# Minibinder mutations against a CENP-V/GFA domain-containing protein

The target is a CENP-V/GFA domain-containing protein from leotiomyceta.

Target sequence: MTSGRCMCGELRYEYQGEPLQKALCHCLTCRRLSGSTYTTNILVPEKAYKVTVGSPKTYSTKQDSGMMLTYSFCATCGCTISKIGDAEDFKGIVIVQAGSLDDDAVFKATDPQAELWVSRRVPWLSAMEGRAQMAEFH

Starting binder: SLKQEIARALFRLKMVLQKRLFRLQEEVKENPGGEGVEEKKAMIAIIQTMLRLIEEKLKRRKEEAKNQ

Predicted complex (target, then binder):
Amino acid sequence: MTSGRCMCGELRYEYQGEPLQKALCHCLTCRRLSGSTYTTNILVPEKAYKVTVGSPKTYSTKQDSGMMLTYSFCATCGCTISKIGDAEDFKGIVIVQAGSLDDDAVFKATDPQAELWVSRRVPWLSAMEGRAQMAEFH
Amino acid sequence: SLKQEIARALFRLKMVLQKRLFRLQEEVKENPGGEGVEEKKAMIAIIQTMLRLIEEKLKRRKEEAKNQ
């Protein structure tokens, strides 16, 4: 059982089992929603994920690939906890934002296996060596 | 490069296998006495073995990159 929450604690979630995959994403949408250079993403089956406290507010936007991305955040403090996409590759998947994890040790052990949208990586950051470098992804 | 093509393939294969593993495990939980359960359990074991081999290869690639 892995858990996470927003900054103020009014929105909380849990997921069961091992993630399907973990990746950094450099796309423009991830840049804007995080206010950072990339997001750290943990992909879990939707059936393994549940919101345990509160109700998220959502916002949907169209990614450059044409996929509709919906992210969930706390209406009080604004912290984003998860995203979903409507592309086939993301059907039945919740994309957990690793920065919202409760356990610091779990967060530090995330260790993404890939970087997505590396064409948008800023020139002052280096690629994570040994990990898949994917030019574009949903 | 060939190394990056292999890394991308391993990443996608792991994702596909993890999704199938999750579905099979849920099916066994929902109907433990059902038809075909022993075949599903055998497939789960095969997928778990494949996932261990993929993880070992991914770990070695990260270790090799650190040494460069």

All structures and binding effects here are computed rather than measured.

## K to H at position 19, F to I at 22, K to E at 62

What do these three binder mutations do together? They are predicted to be neutral, and the starting design remains the parent, the best design so far. H19 trades target L20 and I93 for E88, while I22 gives up target P45, K47 and A48. E62 turns a salt bridge with target D111 into a meeting of like charges. New packing by binder R8 and F11 may compensate.

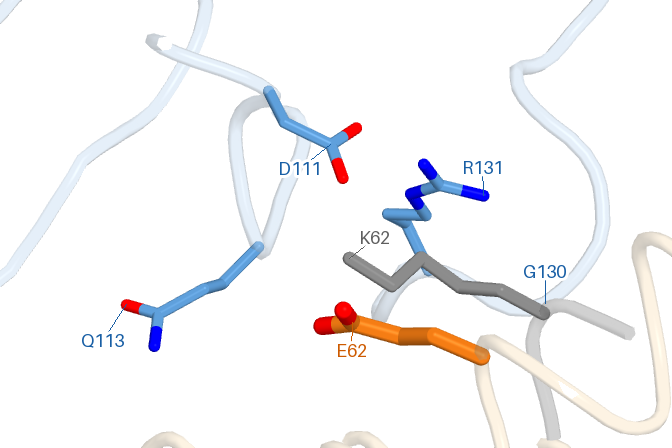
K to E at position 62 near target D111 and R131, with the old side chain gray, the new orange and target residues blue. Dashes in these pictures mark polar contacts in a single prediction; the text follows the consensus of the predictions, so the two can differ.

## F to H at position 11

How does a smaller, polar ring fare in the binder's first helix? Predicted affinity is lower, so the parent stays. Its F11 rests against target Q21, A23, Q113, A114 and M134. The variant cannot be placed reliably, perhaps because histidine suits the alanines and methionine poorly.

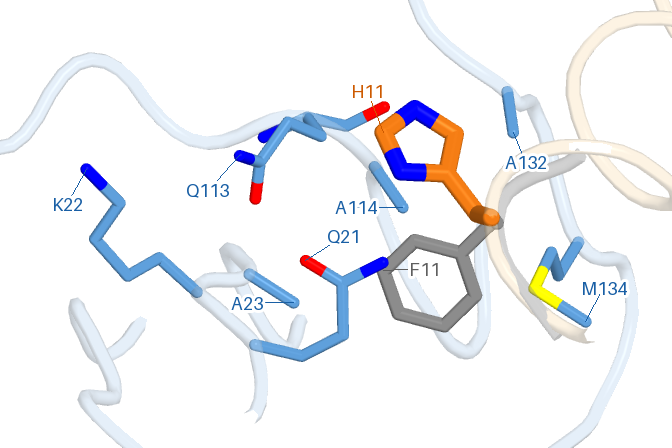
F to H at position 11, overlaid on the parent's pose near target Q21, A23 and M134.

## Q to N at position 4, R to F at 8, E to L at 55

What follows from a shorter amide and two hydrophobic replacements? The set is predicted to be tolerated, without displacing the parent. Binder N4 preserves the hydrogen bond to target Q133's backbone. F8 loses arginine's bond to that backbone but still meets target M134. Neither residue at binder position 55 steadily touches the target.

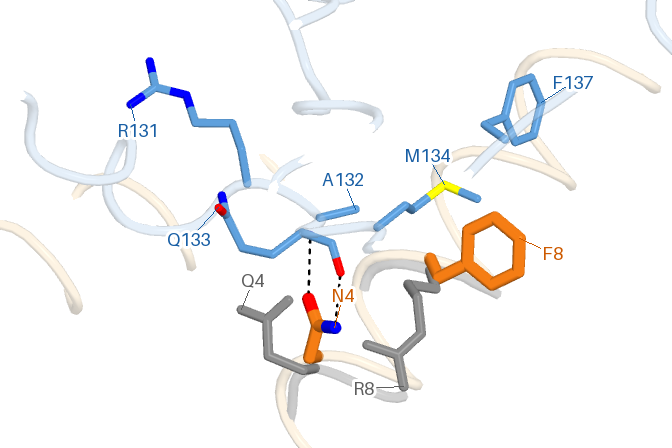
Q to N at position 4 and R to F at 8, beside target Q133 and M134.

## F to L at position 11

What about an aliphatic side chain here? It is computed to be unfavorable, and the binder keeps F11. No dependable bound structure emerges. Since leucine is also hydrophobic, the patch around target A23 and A114 probably prefers phenylalanine's size or flat shape.

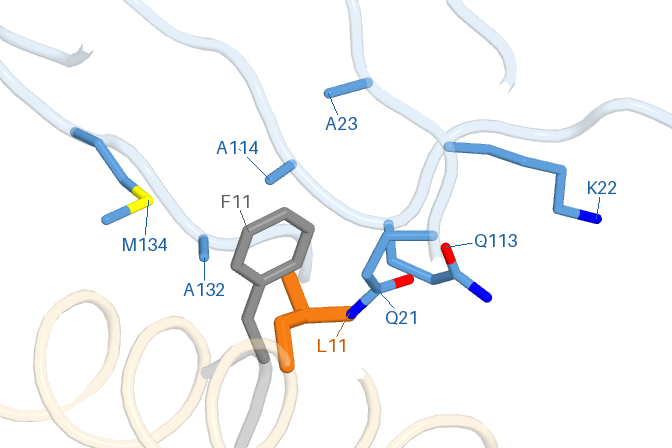
F to L at position 11, overlaid on the parent's pose near target A23 and A114.

## Q to S at position 18

What happens when this polar side chain shrinks? Predicted affinity is much higher, and the variant becomes the parent. Serine touches target L20, as glutamine does. Elsewhere, binder F11 exchanges target M134 for L116 and F137, and binder R8 adds packing against target Q133. The smaller residue may let the first helix settle more snugly.

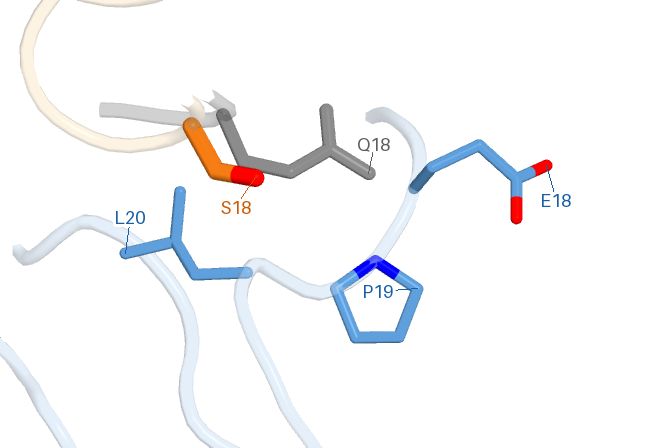
Q to S at position 18, beside target E18, P19 and L20.

## F to V at position 22

How does valine compare with the ring? It is predicted to be strongly damaging and is dropped. The parent's F22 lies against target P45, K47 and A48, whereas the variant's placement is uncertain. Valine may be too small, although isoleucine loses those contacts without net cost in the first round, alongside other mutations and on a different parent.

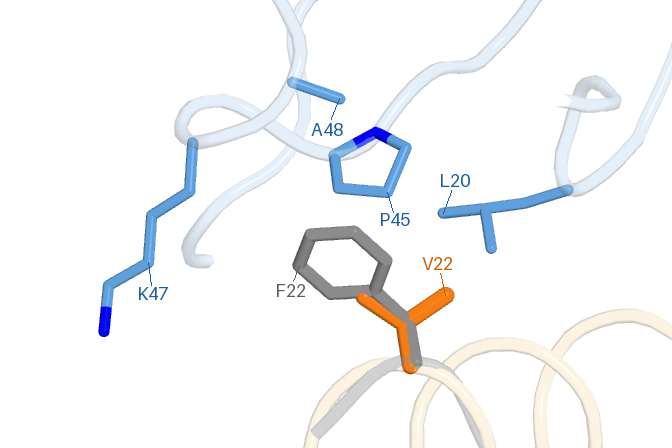
F to V at position 22, overlaid on the parent's pose near target P45, K47 and A48.

## F to T at position 11, E to N at 55, R to N at 61

Where do three small polar residues lead? They are expected to hurt greatly, so the parent stands. No convincing complex is modelled. In the parent, E55 and R61 only graze target Q113 and G130, making the lost ring the likeliest cause, though this round does not isolate it.

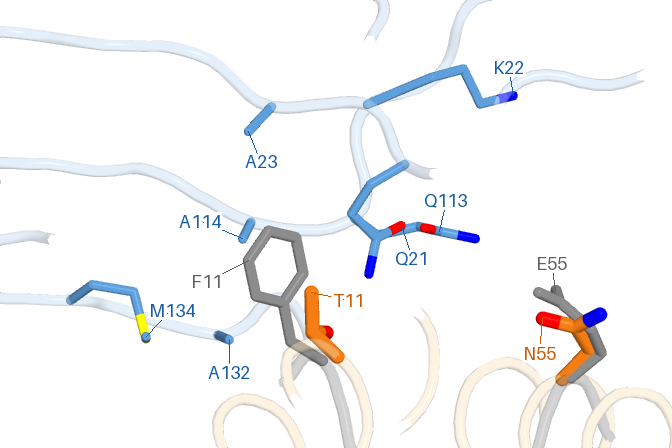
F to T at position 11 and E to N at 55, overlaid on the parent's pose near target Q21 and Q113.

## F to A at position 11, M to W at 15, K to R at 62

What if the aromatic bulk moves one helical turn, alongside a conservative swap? The combination is computed to be highly unfavorable and is set aside. The binder repositions, with W15 occupying F11's former site at target Q21, A23, A114 and L116. A11 shifts to target R131 and A132, and R62 lacks lysine's salt bridge to target D111. Filling the aromatic site from another position apparently does not suffice.

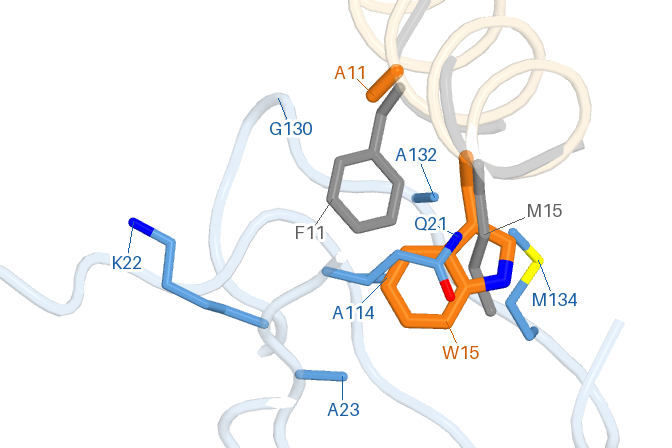
M to W at position 15 and F to A at 11 near target A23 and A132, with the parent overlaid on the variant's pose.

## R to K at position 8, K to E at 59, R to M at 61

What comes of changing three basic residues? The set is predicted to be beneficial and is carried forward. Binder K8 keeps target M134 but loses Q133, E59 sits near the like charge of target D111, and M61 only brushes target G130. These contacts do not explain the gain, and no single mutation can take the credit.

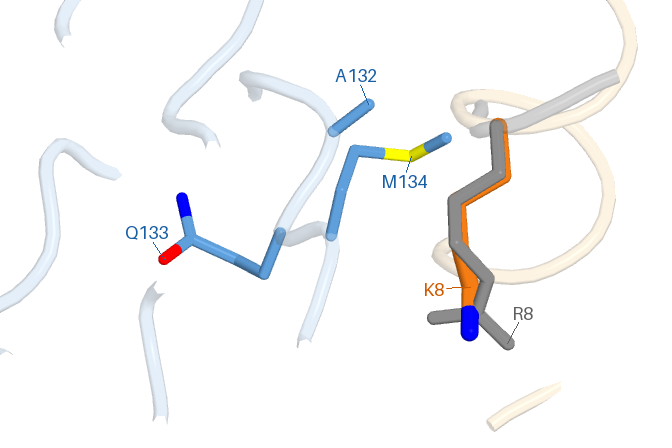
R to K at position 8, beside target A132, Q133 and M134.

## M to F at position 15

How does a rigid ring compare with flexible methionine? It is predicted to be advantageous, giving a new parent. M15 touches target L43, D89 and F90; F15 keeps the first two and adds L20, Q21, I93 and F137, plausibly covering this largely hydrophobic patch better. Binder S18 also gains a hydrogen bond to target L20's backbone, and binder K19 a salt bridge to target D89.

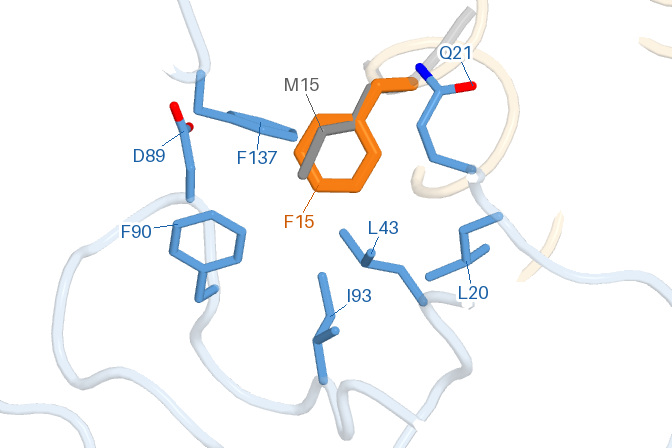
M to F at position 15, among target L20, L43, I93 and F137.

## F to N at position 11

What does a small amide do here? Predicted affinity is far lower, and the binder retains F11. In an altered pose, N11 hydrogen bonds to target G130's backbone, which seems a poor exchange for the ring's broad packing.

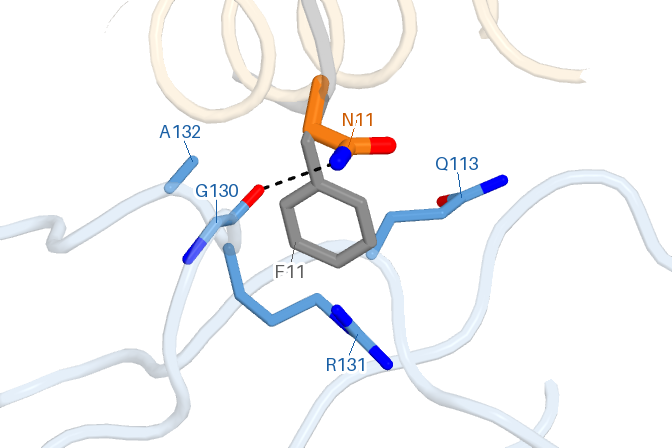
F to N at position 11 near target G130, with the parent overlaid on the variant's pose.

## F to H at position 11, R to V at 12, E to W at 26

And histidine accompanied by two hydrophobic residues? Together they are predicted to be severely deleterious, leaving the parent in place. The binder shifts, taking H11 to target G130, R131 and A132. V12 still meets target M134, and W26 merely skims target G92. Losing F11 probably dominates, given histidine's earlier result alone.

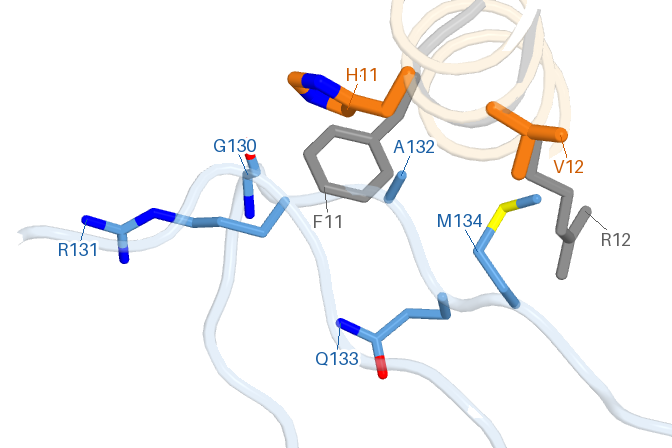
F to H at position 11 and R to V at 12 near target G130 and M134, with the parent overlaid on the variant's pose.

## K to L at position 19

What if this charged side chain becomes hydrophobic? The mutation is expected to hurt badly and is discarded, with no trustworthy pose. The parent's K19 lies along target L20 and I93, and bonds to both the backbone and the carboxylate of target D89. Leucine can make neither bond. Histidine, tolerated in the first round's combination, also hydrogen bonds to nearby backbone, so polar bonding may be what matters.

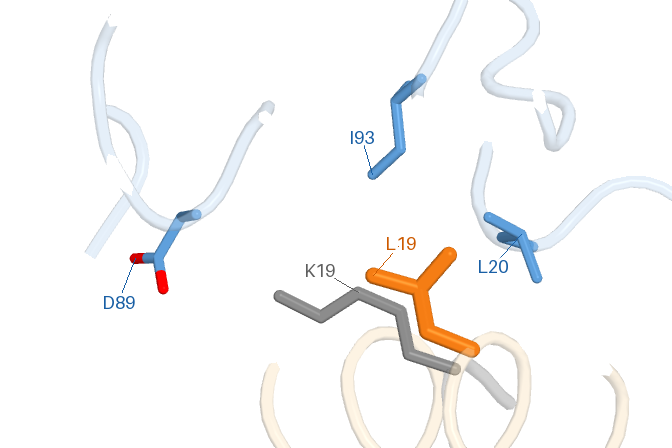
K to L at position 19, overlaid on the parent's pose near target L20, D89 and I93.

## F to K at position 15

What about a hydrophobic residue becoming charged? This is computed to be very unfavorable, so binder F15 stays. The variant has no well-defined placement. Although target D89 is nearby, a charge is probably costly among target L20, L43, I93 and F137.

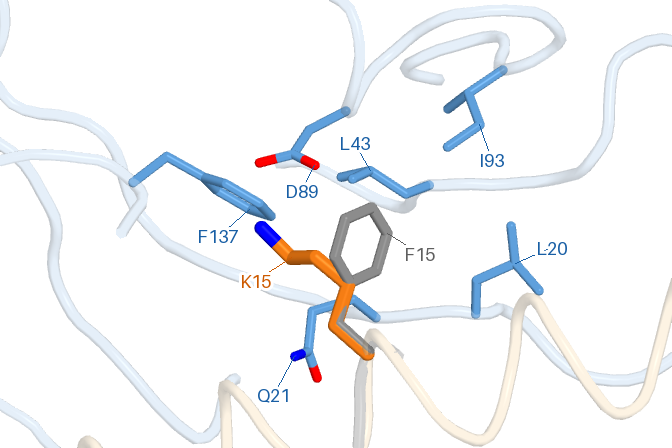
F to K at position 15, overlaid on the parent's pose near target L43, D89 and I93.

## L to V at position 58

How does the binder's second helix respond to a shorter side chain? The change is predicted to be neutral and is not kept. Valine, like leucine, touches target Q113. Binder L10 gains a backbone hydrogen bond, while binder S18 and E55 lose hydrogen bonds and K19 its salt bridge, suggesting these are dispensable.

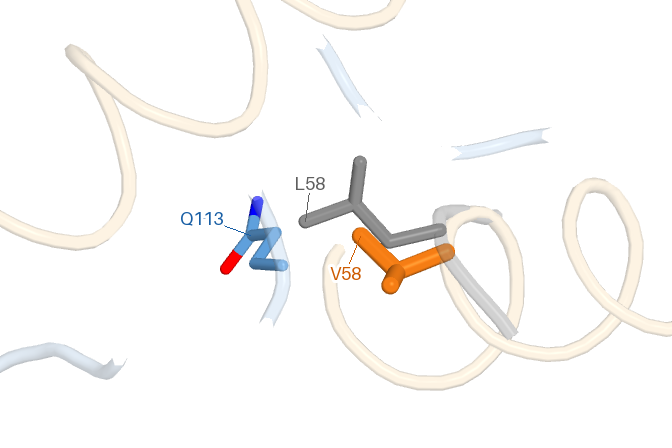
L to V at position 58, beside target Q113.

## L to M at position 58

And a longer, unbranched side chain? Predicted affinity is about the same, and the parent holds. Methionine also meets target Q113, though binder E55 and K62 lose contacts with it. This position seems indifferent among the hydrophobic shapes tried.

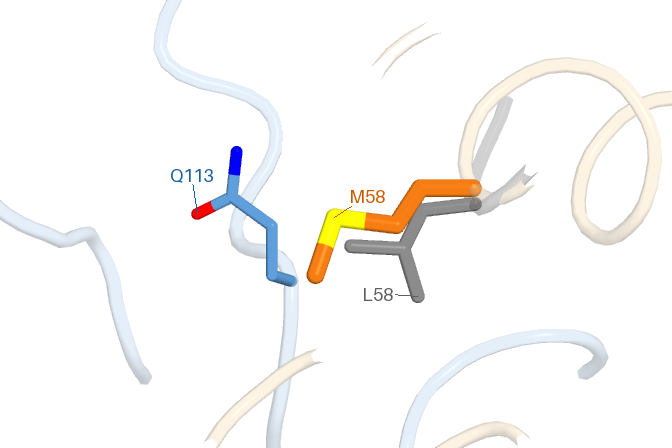
L to M at position 58, beside target Q113.

## Q to F at position 4, M to Q at 61, K to N at 62

What do mutations near both ends of the binder bring? They are predicted to be damaging and are not adopted. F4 loses hydrogen bonds to the backbone of target R131 and Q133, N62 loses the bonds to target D111, and Q61 remains peripheral. Either loss could contribute, though the first round's combination tolerates losing the D111 salt bridge.

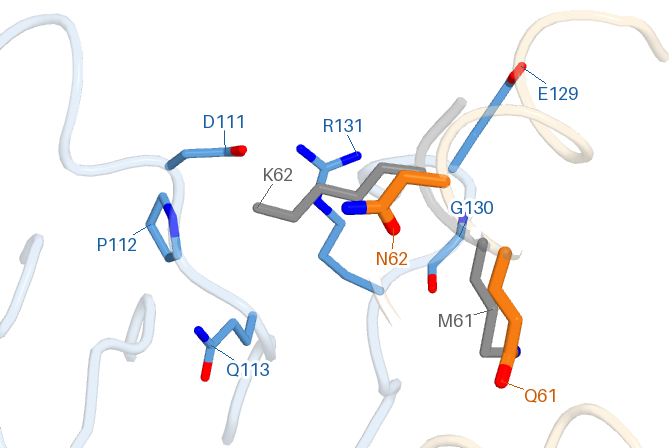
K to N at position 62 and M to Q at 61, near target D111, G130 and R131.

## F to A at position 11

What happens when the ring is trimmed to a methyl group? Predicted affinity is much lower, and the parent is retained. No reliable arrangement is found, presumably because alanine cannot span the surface from target A23 to L116 and F137.

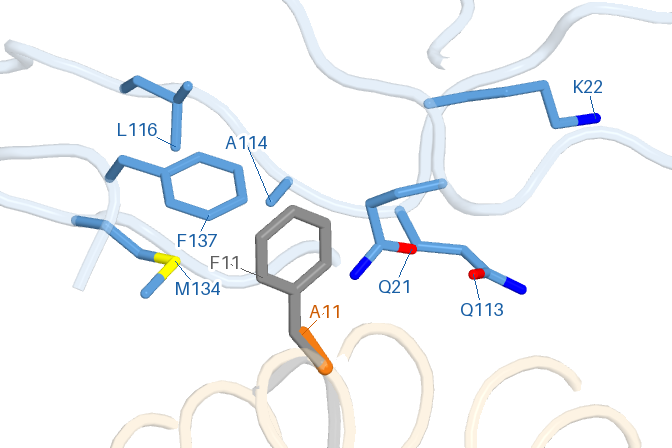
F to A at position 11, overlaid on the parent's pose near target A114, L116 and F137.

## What this target wants from a binder

The best design overall has far higher predicted affinity than the start, and a confidently modelled interface. It carries R to K at position 8, M to F at 15, Q to S at 18, K to E at 59 and R to M at 61.

Final binder: SLKQEIAKALFRLKFVLSKRLFRLQEEVKENPGGEGVEEKKAMIAIIQTMLRLIEEKLERMKEEAKNQ

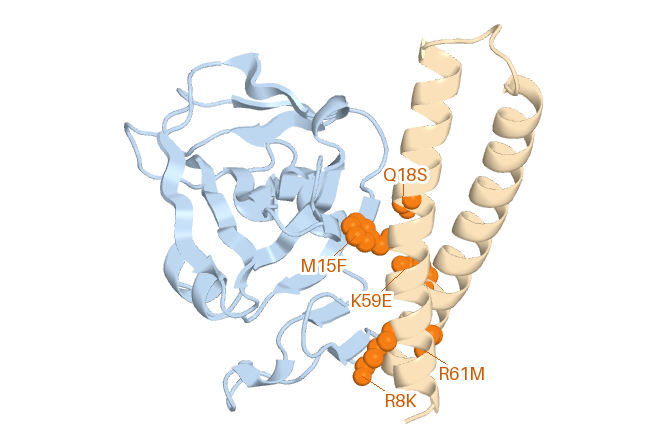
The final complex, with the target pale blue, the binder pale orange and side chains that differ from the start as orange spheres.

The predictions favor an interface carried by the binder's first helix. They prefer phenylalanine at position 11, against target A23, A114 and L116, and again at 15, against target L20, L43 and I93. They also favor a small serine at 18, a hydrogen bond donor such as lysine at 19 near target D89, and phenylalanine over valine at 22. Polar contacts from binder Q4 and K62 appear worth keeping, though the evidence comes from combined mutations, while position 58 accepts several hydrophobic residues.

The predictions argue against smaller or polar replacements for binder F11, a positive charge at 15, and leucine at 19.